Scientist: The target is CTP:molybdopterin cytidylyltransferase from Rhodobacterales, possibly just one domain of it, and the binder is a 71-residue minibinder.

The target sequence is MIVTLIPAAGASARMRGADKLLEPVDGIPALRHAVQTALAADLGPVLVTLREEDAARRRAVTGLDCQLLSVADASSGMSASLRVGGAAALALLDADRSEGSGLLVHLPDMPDIQSADLVTLAQAFSAAEPHPLRAATQDGTPGHPTLFPTRLLHQFADLTGDQGARSVLATEGVQLVPLPGRAAVMDLDTPEDWERWRAHRSSNTV

The starting design is SEEQERTLRELERLIAEIKTNTSLSPGERREKVAAGERLAARAQEFADAAPSDVVAAYFQVLAQLIEKLKQ

Modelled complex:
Amino acid sequence: MIVTLIPAAGASARMRGADKLLEPVDGIPALRHAVQTALAADLGPVLVTLREEDAARRRAVTGLDCQLLSVADASSGMSASLRVGGAAALALLDADRSEGSGLLVHLPDMPDIQSADLVTLAQAFSAAEPHPLRAATQDGTPGHPTLFPTRLLHQFADLTGDQGARSVLATEGVQLVPLPGRAAVMDLDTPEDWERWRAHRSSNTV
Amino acid sequence: SEEQERTLRELERLIAEIKTNTSLSPGERREKVAAGERLAARAQEFADAAPSDVVAAYFQVLAQLIEKLKQ
Repeated sequence: MIVTLIPAAGASARMRGADKLLEPVDGIPALRHAVQTALAADLGPVLVTLREEDAARRRAVTGLDCQLLSVADASSGMSASLRVGGAAALALLDADRSEGSGLLVHLPDMPDIQSADLVTLAQAFSAAEPHPLRAATQDGTPGHPTLFPTRLLHQFADLTGDQGARSVLATEGVQLVPLPGRAAVMDLDTPEDWERWRAHRSSNTV
Repeated sequence: SEEQERTLRELERLIAEIKTNTSLSPGERREKVAAGERLAARAQEFADAAPSDVVAAYFQVLAQLIEKLKQ
């Protein structure tokens, strides 16, 4: 069983008042698209971490088969999401007791990640030693998503500030999993990033 | 606390047994789900008394898992 966490409690600091997770991806909000991508991969439960007061993001995922988890400490969005989402994932994974289990962290501001890419990571994980996996470009540039073995999830409780999961990986041998194109490194943070991404995507449509 | 940890371990054990033990009769399965519901309710009382969003999320997903197993 692989639980997928979609961290969505963070601010859109460089969007100049807009919400990057509500930017359109094929006519739907980016957050909704990310949840649908995770559901289509069919790896296990899907968790979304949100601020409790964020009605717009909560509405964007209405009707999808995911659990919404409230994050009270909004000051460090990613670390707070990993603490909350990591605890929830550990509870589900311990209750399941399957071998080759873990947590996949899928970022909703990376719309080029496809369900097949998530499956590629999951397949490499089931065949690998119990090391964390990171998606990478074909030339070896590390990116996202990241897949953590269940044994590491207890360390998420100690995450603080802006560390993210970096301290969890610092003592581990991380295995890179190549993905097509630049999907693993293409995170979109500004309105210009989203405009450029949409323009490029349209020019590649036959 | 020791009681909280004991309650969590018992709840996780019951969930695992309900999911993996194919030899349970429908009556035996229903009894184990009812026991799991009582433990989940007790665990929720612990979360409500000194809540953090981490602890609340942990109990939320376990309670939801028990709900799905009733079906």

Where is the site?

Colleague: It lies along a largely nonpolar target helix running through Arg83, Val84, Ala88, Ala91 and Leu92, beside a strand carrying Gln67 to Leu69. Asp94, Ala95, Asp96 and Arg97 sit at the far end. The binder starts with its third helix across this surface. All structures here are computed, and each effect on binding is a judgment from a modelled interface, not a measurement.

Scientist: With the starting design as the incumbent, what do Ala16→Asp and Ala35→Val do?

Colleague: Together they are predicted to be harmful. Ala16, in the binder's first helix, only grazes target Ala95 and Arg97, while Ala35, in the second, has no stable contact. The variant cannot be placed reliably, and either mutation could be responsible.

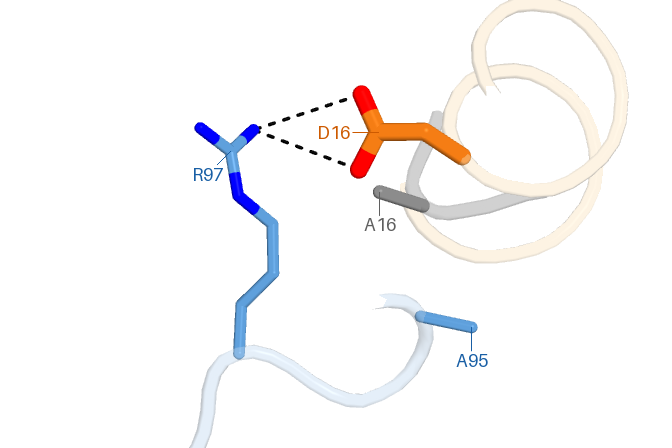
Ala16→Asp near target Ala95 and Arg97, with the old side chain gray, the new one orange and target residues blue. The close-ups each come from a single predicted structure, whose polar contacts are dashed; only those that persist from model to model count as bonds in the text.

Scientist: How about Glu12→Arg with Val55→Thr?

Colleague: This design is predicted to be helpful and becomes the incumbent. Glu12, in the first helix, sits near the target's likewise negative Asp94, so relief of repulsion is plausible, though the mutations are not separated. Arg12 makes no lasting contact here, nor does either residue at position 55 in the third helix. Binder Ile15 also stops touching target Ala95.

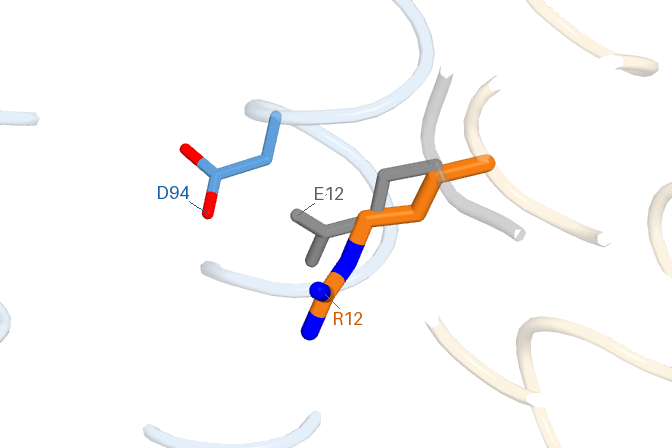
Glu12→Arg beside target Asp94.

Scientist: What follows from Ala16→Trp and Ala57→Leu?

Colleague: They are predicted to be very harmful. Ala57, in the third helix, rests against target Leu69, and Ala16 brushes target Ala95. With both enlarged, no trustworthy pose emerges. Crowding at either position could explain that.

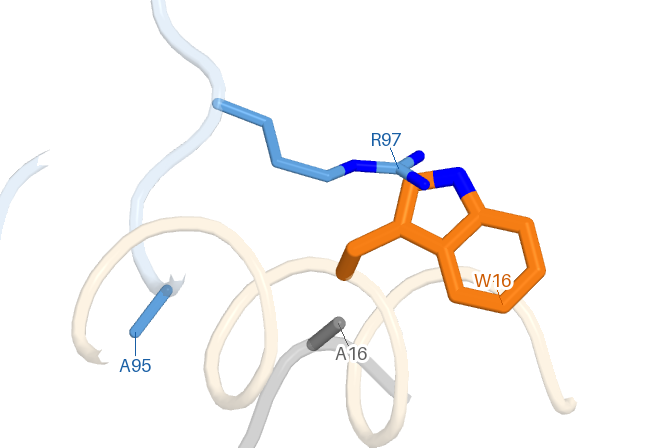
Ala16→Trp laid onto the earlier pose, near target Ala95 and Arg97.

Scientist: And Lys19→Leu alone?

Colleague: That is predicted to be harmful. Lys19, in the first helix, forms a salt bridge with target Asp96, which leucine cannot do. The binder's placement becomes uncertain, suggesting that this charge pair helps hold the current pose.

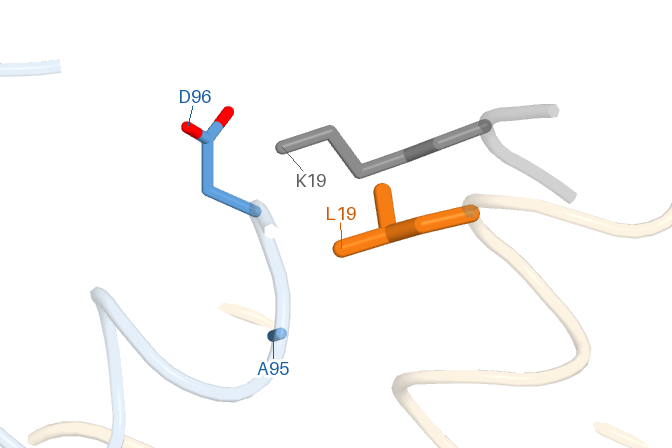
Lys19→Leu near target Ala95 and Asp96.

Scientist: What does Ala16→Leu do?

Colleague: It is predicted to be harmless, with no real gain, so the incumbent stays. Where alanine skims target Ala95, leucine reaches Arg97 and leans on it. This edge of the interface apparently has room for a larger side chain without rewarding it.

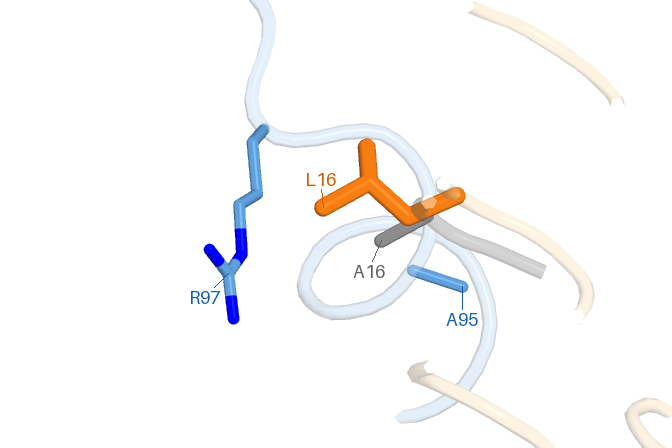
Ala16→Leu near target Ala95 and Arg97.

Scientist: Take Ala16→Thr with Val61→Ala.

Colleague: The pair is predicted to be harmless but no better, and is not kept. Thr16 hydrogen-bonds to the backbone of target Ala95. Val61, in the third helix, nestles against target Gln67, Ala88 and Leu92; alanine keeps the nonpolar partners but loses Gln67. Binder Ala57 also gains contact with target Val84. Gains and losses may cancel.

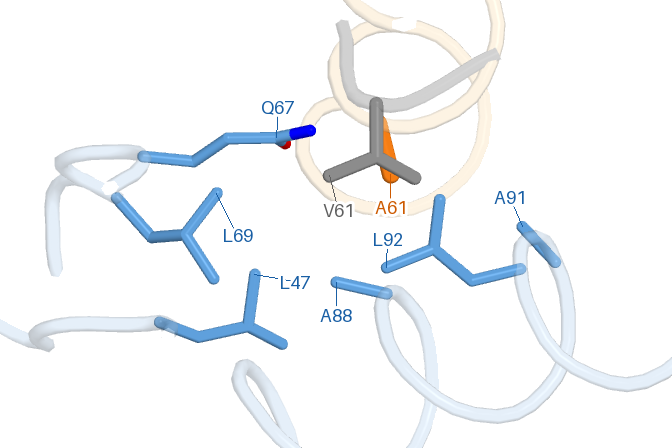
Val61→Ala among target Leu47, Gln67, Leu69, Ala88, Ala91 and Leu92.

Scientist: What about Asp53→Thr and Val61→Leu?

Colleague: A very harmful combination is the prediction. Asp53, in the third helix, lies against target Val71, Ala72 and Val84 and hydrogen-bonds to the Ala72 backbone. Threonine may not preserve that bond, and leucine may overfill the space around target Ala88. The variant has no dependable pose to distinguish these explanations.

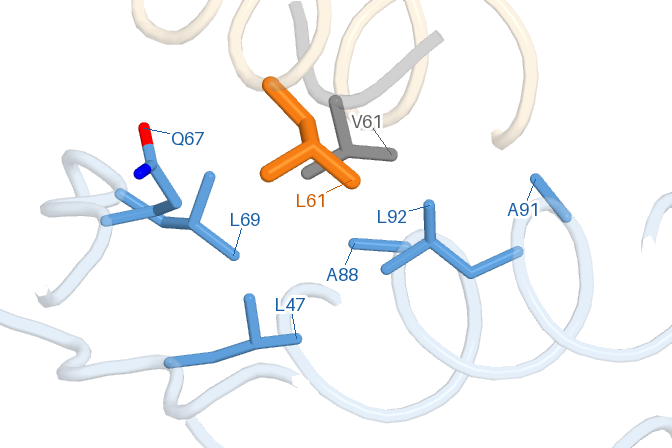
Val61→Leu among target Leu47, Gln67, Leu69, Ala88, Ala91 and Leu92.

Scientist: How do Phe46→Leu and Thr55→Val fare?

Colleague: They are predicted to be harmless, about level with the incumbent, which stays. Neither position 46, in the second helix, nor position 55 consistently touches the target before or after. A salt bridge between binder Lys68 and target Asp65 disappears without evident net cost.

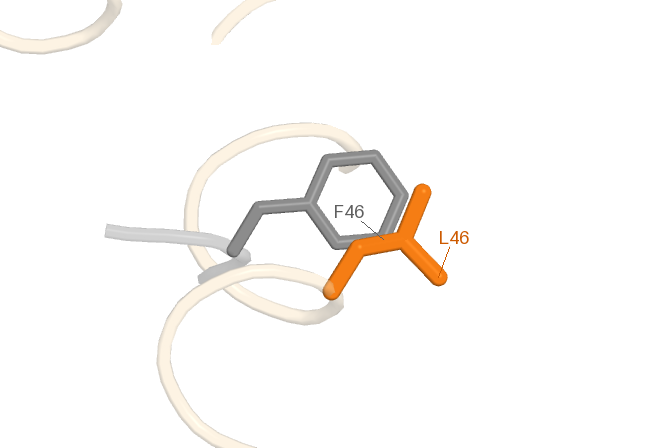
Phe46→Leu, with the old binder laid onto the new pose and no target residue close enough to draw.

Scientist: And Gln64→His?

Colleague: This too is predicted to be harmless, without earning a place. Both side chains lie against target Gln67 from the third helix. They are polar and of similar size, which probably makes them interchangeable here.

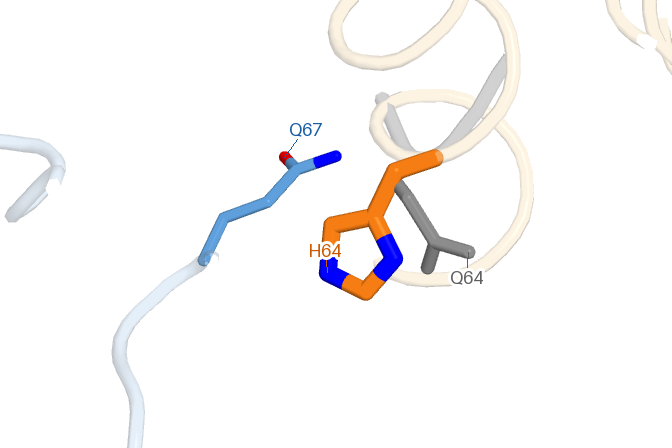
Gln64→His beside target Gln67.

Scientist: What happens with Ala57→Asp and Val61→Ile?

Colleague: The design is predicted to be very harmful. Aspartate puts a charge where alanine meets the target's nonpolar Leu69, and burying an unpaired charge is generally costly. Isoleucine adds bulk where valine fits against target Ala88 and Leu92. Either might explain why no convincing complex forms in the prediction.

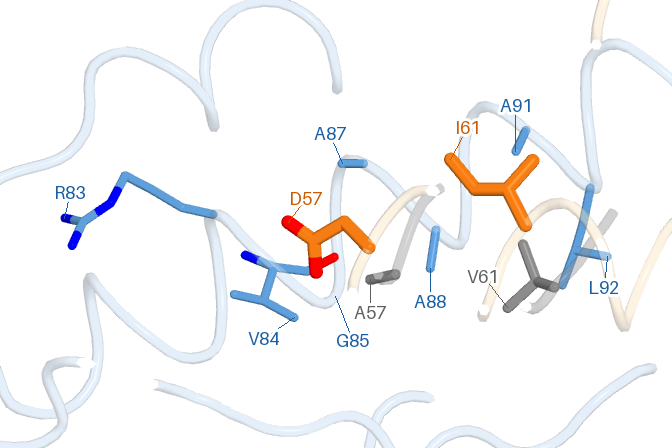
Val61→Ile and Ala57→Asp laid onto the earlier pose, near target Arg83, Val84, Ala88 and Leu92.

Scientist: Consider Asp53→Phe with Val61→Tyr.

Colleague: These are predicted to be very harmful, and the pose becomes unreliable. Phenylalanine's side chain cannot replace aspartate's hydrogen bond to the target Ala72 backbone, and tyrosine is far larger than the valine beside target Ala88. The rings may not fit, though neither is tested alone.

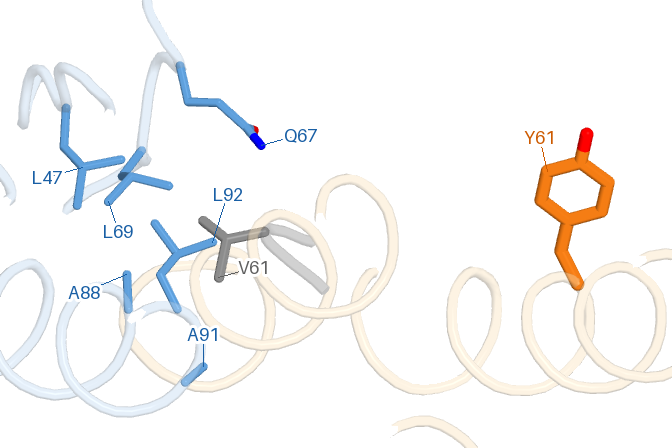
Val61→Tyr laid onto the earlier pose, among target Gln67, Leu69, Ala88 and Leu92.

Scientist: What of Gln60→Val and Val61→Ser?

Colleague: Again the mutations are predicted to be very harmful, with no clear placement. Gln60, in the third helix, hydrogen-bonds to the backbone of target Leu68, which valine's side chain cannot do. Serine brings a hydroxyl into nonpolar surroundings. Since the design with Ala61 holds up, smaller size alone seems an unlikely cause.

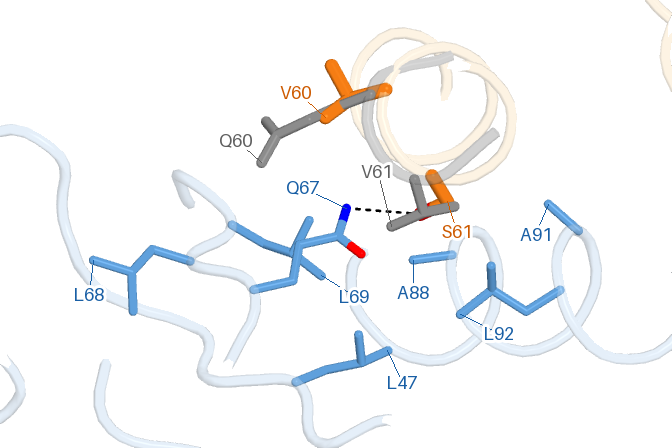
Val61→Ser and Gln60→Val near target Gln67, Leu68, Leu69, Ala88 and Leu92.

Scientist: And Ala16→Val with Leu62→Met?

Colleague: They are predicted to be harmless, and the incumbent stands. Val16 only brushes target Ala95, as alanine does. In the third helix, Met62 takes over leucine's contact with target Ala91, so one flexible nonpolar side chain appears to serve for another.

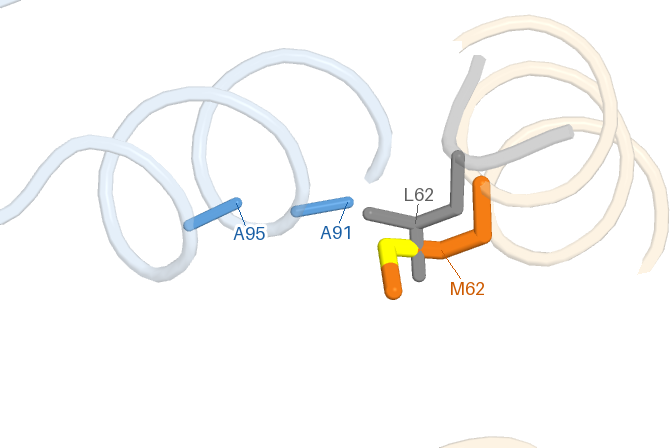
Leu62→Met near target Ala91 and Ala95.

Scientist: What comes of Arg13→Glu with Phe46→Leu?

Colleague: This pair is predicted to be helpful, and both mutations enter the incumbent. Neither position 13, in the first helix, nor position 46 holds a contact with the target before or after, so contacts do not explain the gain. The earlier neutral design with Leu46 hints at Glu13, but it also carries another mutation.

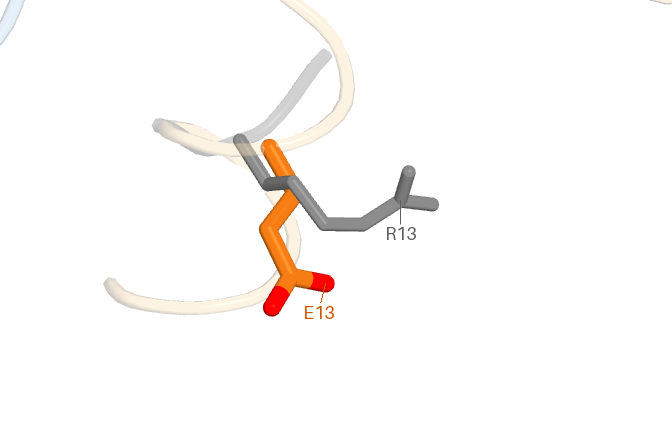
Arg13→Glu, with no target residue close enough to draw.

Scientist: How does Arg12→Tyr with Ala35→Val compare?

Colleague: It is predicted to be harmful. In the present incumbent, Arg12 forms a salt bridge with target Asp94. Tyrosine lies against Asp94 and Ala95 but cannot pair charges, which may be the cost. Position 35 stays clear of the target with either residue.

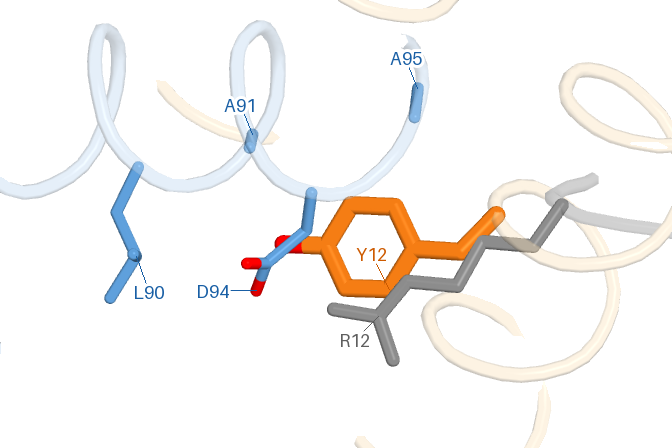
Arg12→Tyr near target Leu90, Ala91, Asp94 and Ala95.

Scientist: And Ala35→Val by itself?

Colleague: It is predicted to be very helpful and gives a new incumbent. The pose shifts, and Val35 settles against target Ala95, which Ala35 does not steadily reach. Binder Arg38, also in the second helix, now lies against target Asp94 and hydrogen-bonds to its backbone, despite approaching the positive Arg97. Binder Asp53 lets go of target Ala72, and binder Val54 of target Val84.

The added nonpolar bulk seems to favor a pose that engages the second helix. This also points to Tyr12 as the liability in the previous design.

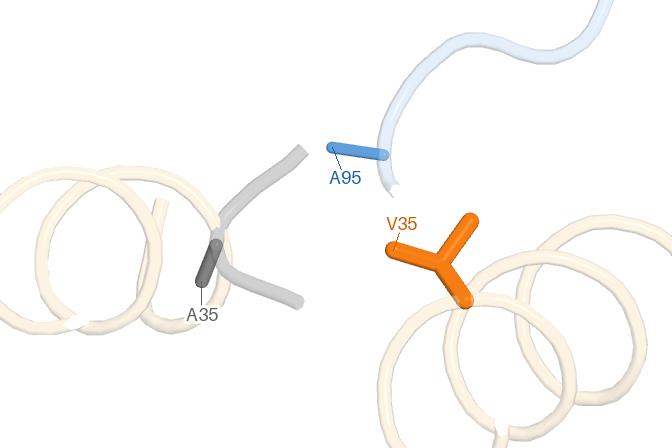
Ala35→Val beside target Ala95, with the old binder laid onto the new pose.

Scientist: What do Arg38→Tyr and Arg42→Ala do?

Colleague: Together they are predicted to be very harmful. Tyr38 still touches target Asp94 but loses the backbone hydrogen bond. Arg42, a turn along the second helix, rests on target Leu90 and forms a salt bridge with Asp94, whereas alanine scarcely reaches Asp94. Removing like charges near target Arg97 and gaining a contact between binder Val54 and target Ala87 apparently cannot compensate. The arginines' separate shares are unknown.

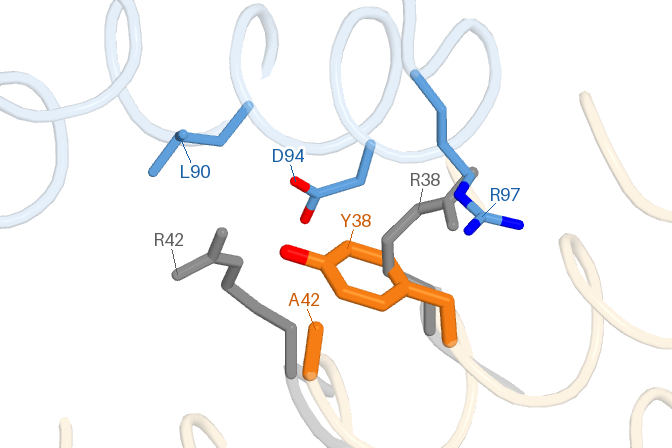
Arg38→Tyr and Arg42→Ala near target Leu90, Asp94 and Arg97.

Scientist: What about Thr22→Gly with Thr55→Val?

Colleague: They are predicted to be very harmful, so the incumbent remains. Neither position has a steady target contact in either design, yet the pose moves. Binder Val35 leaves target Ala95, and Arg38 leaves target Asp94. Older contacts return: binder Ile15, Lys19 and Asp53 meet target Ala95, Asp96 and Ala72, respectively. Position 22 is in a loop, where glycine could loosen the helices' arrangement, but that is conjecture and Val55 may contribute.

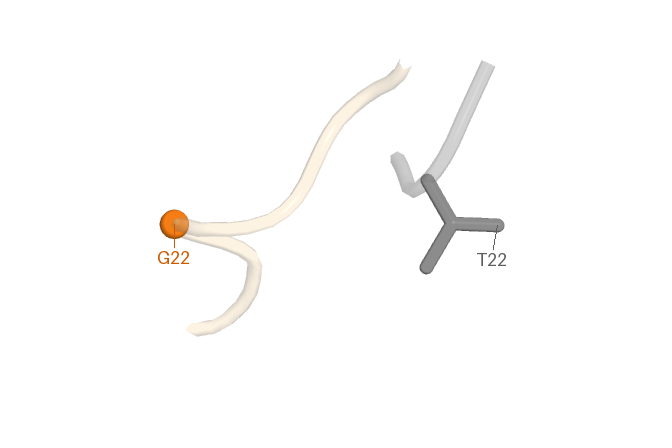
Thr22→Gly, with the old binder laid onto the new pose and no target residue close enough to draw.

Scientist: Which design is best overall?

Colleague: The one carrying Glu12→Arg, Arg13→Glu, Ala35→Val, Phe46→Leu and Val55→Thr. It is predicted to be far better than the start, with a confidently modelled interface.

Its sequence is SEEQERTLRELRELIAEIKTNTSLSPGERREKVAVGERLAARAQELADAAPSDVTAAYFQVLAQLIEKLKQ

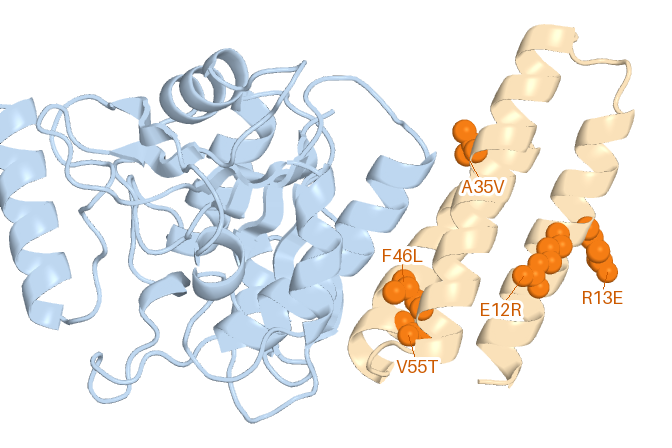
The whole final complex, with the target pale blue, the binder pale orange and side chains that differ from the start as orange spheres.

Scientist: So what does this target want from a binder?

Colleague: The predictions favor nonpolar side chains from the second and third helices covering the target's alanine-rich helix. Binder Val35, Leu39 and Leu65 meet Ala95, Tyr58 lies across Ala87, Leu90 and Ala91, and compact Ala57 and Val61 fit against Val84 and the Ala88 and Leu92 patch, respectively.

Around that core they favor polar partners. Binder Arg38, Arg42 and Tyr58 engage target Asp94, binder Asp53 pairs with target Arg83, and binder position 64 offers target Gln67 a polar neighbor.

They disfavor removing both arginines or replacing Arg12 with tyrosine, and in the earlier pose they disfavor losing Lys19. Designs with larger or polar residues at binder positions 57 and 61 fare poorly, though always with another mutation present. Even positions away from the target deserve care, because changes there can shift the predicted pose.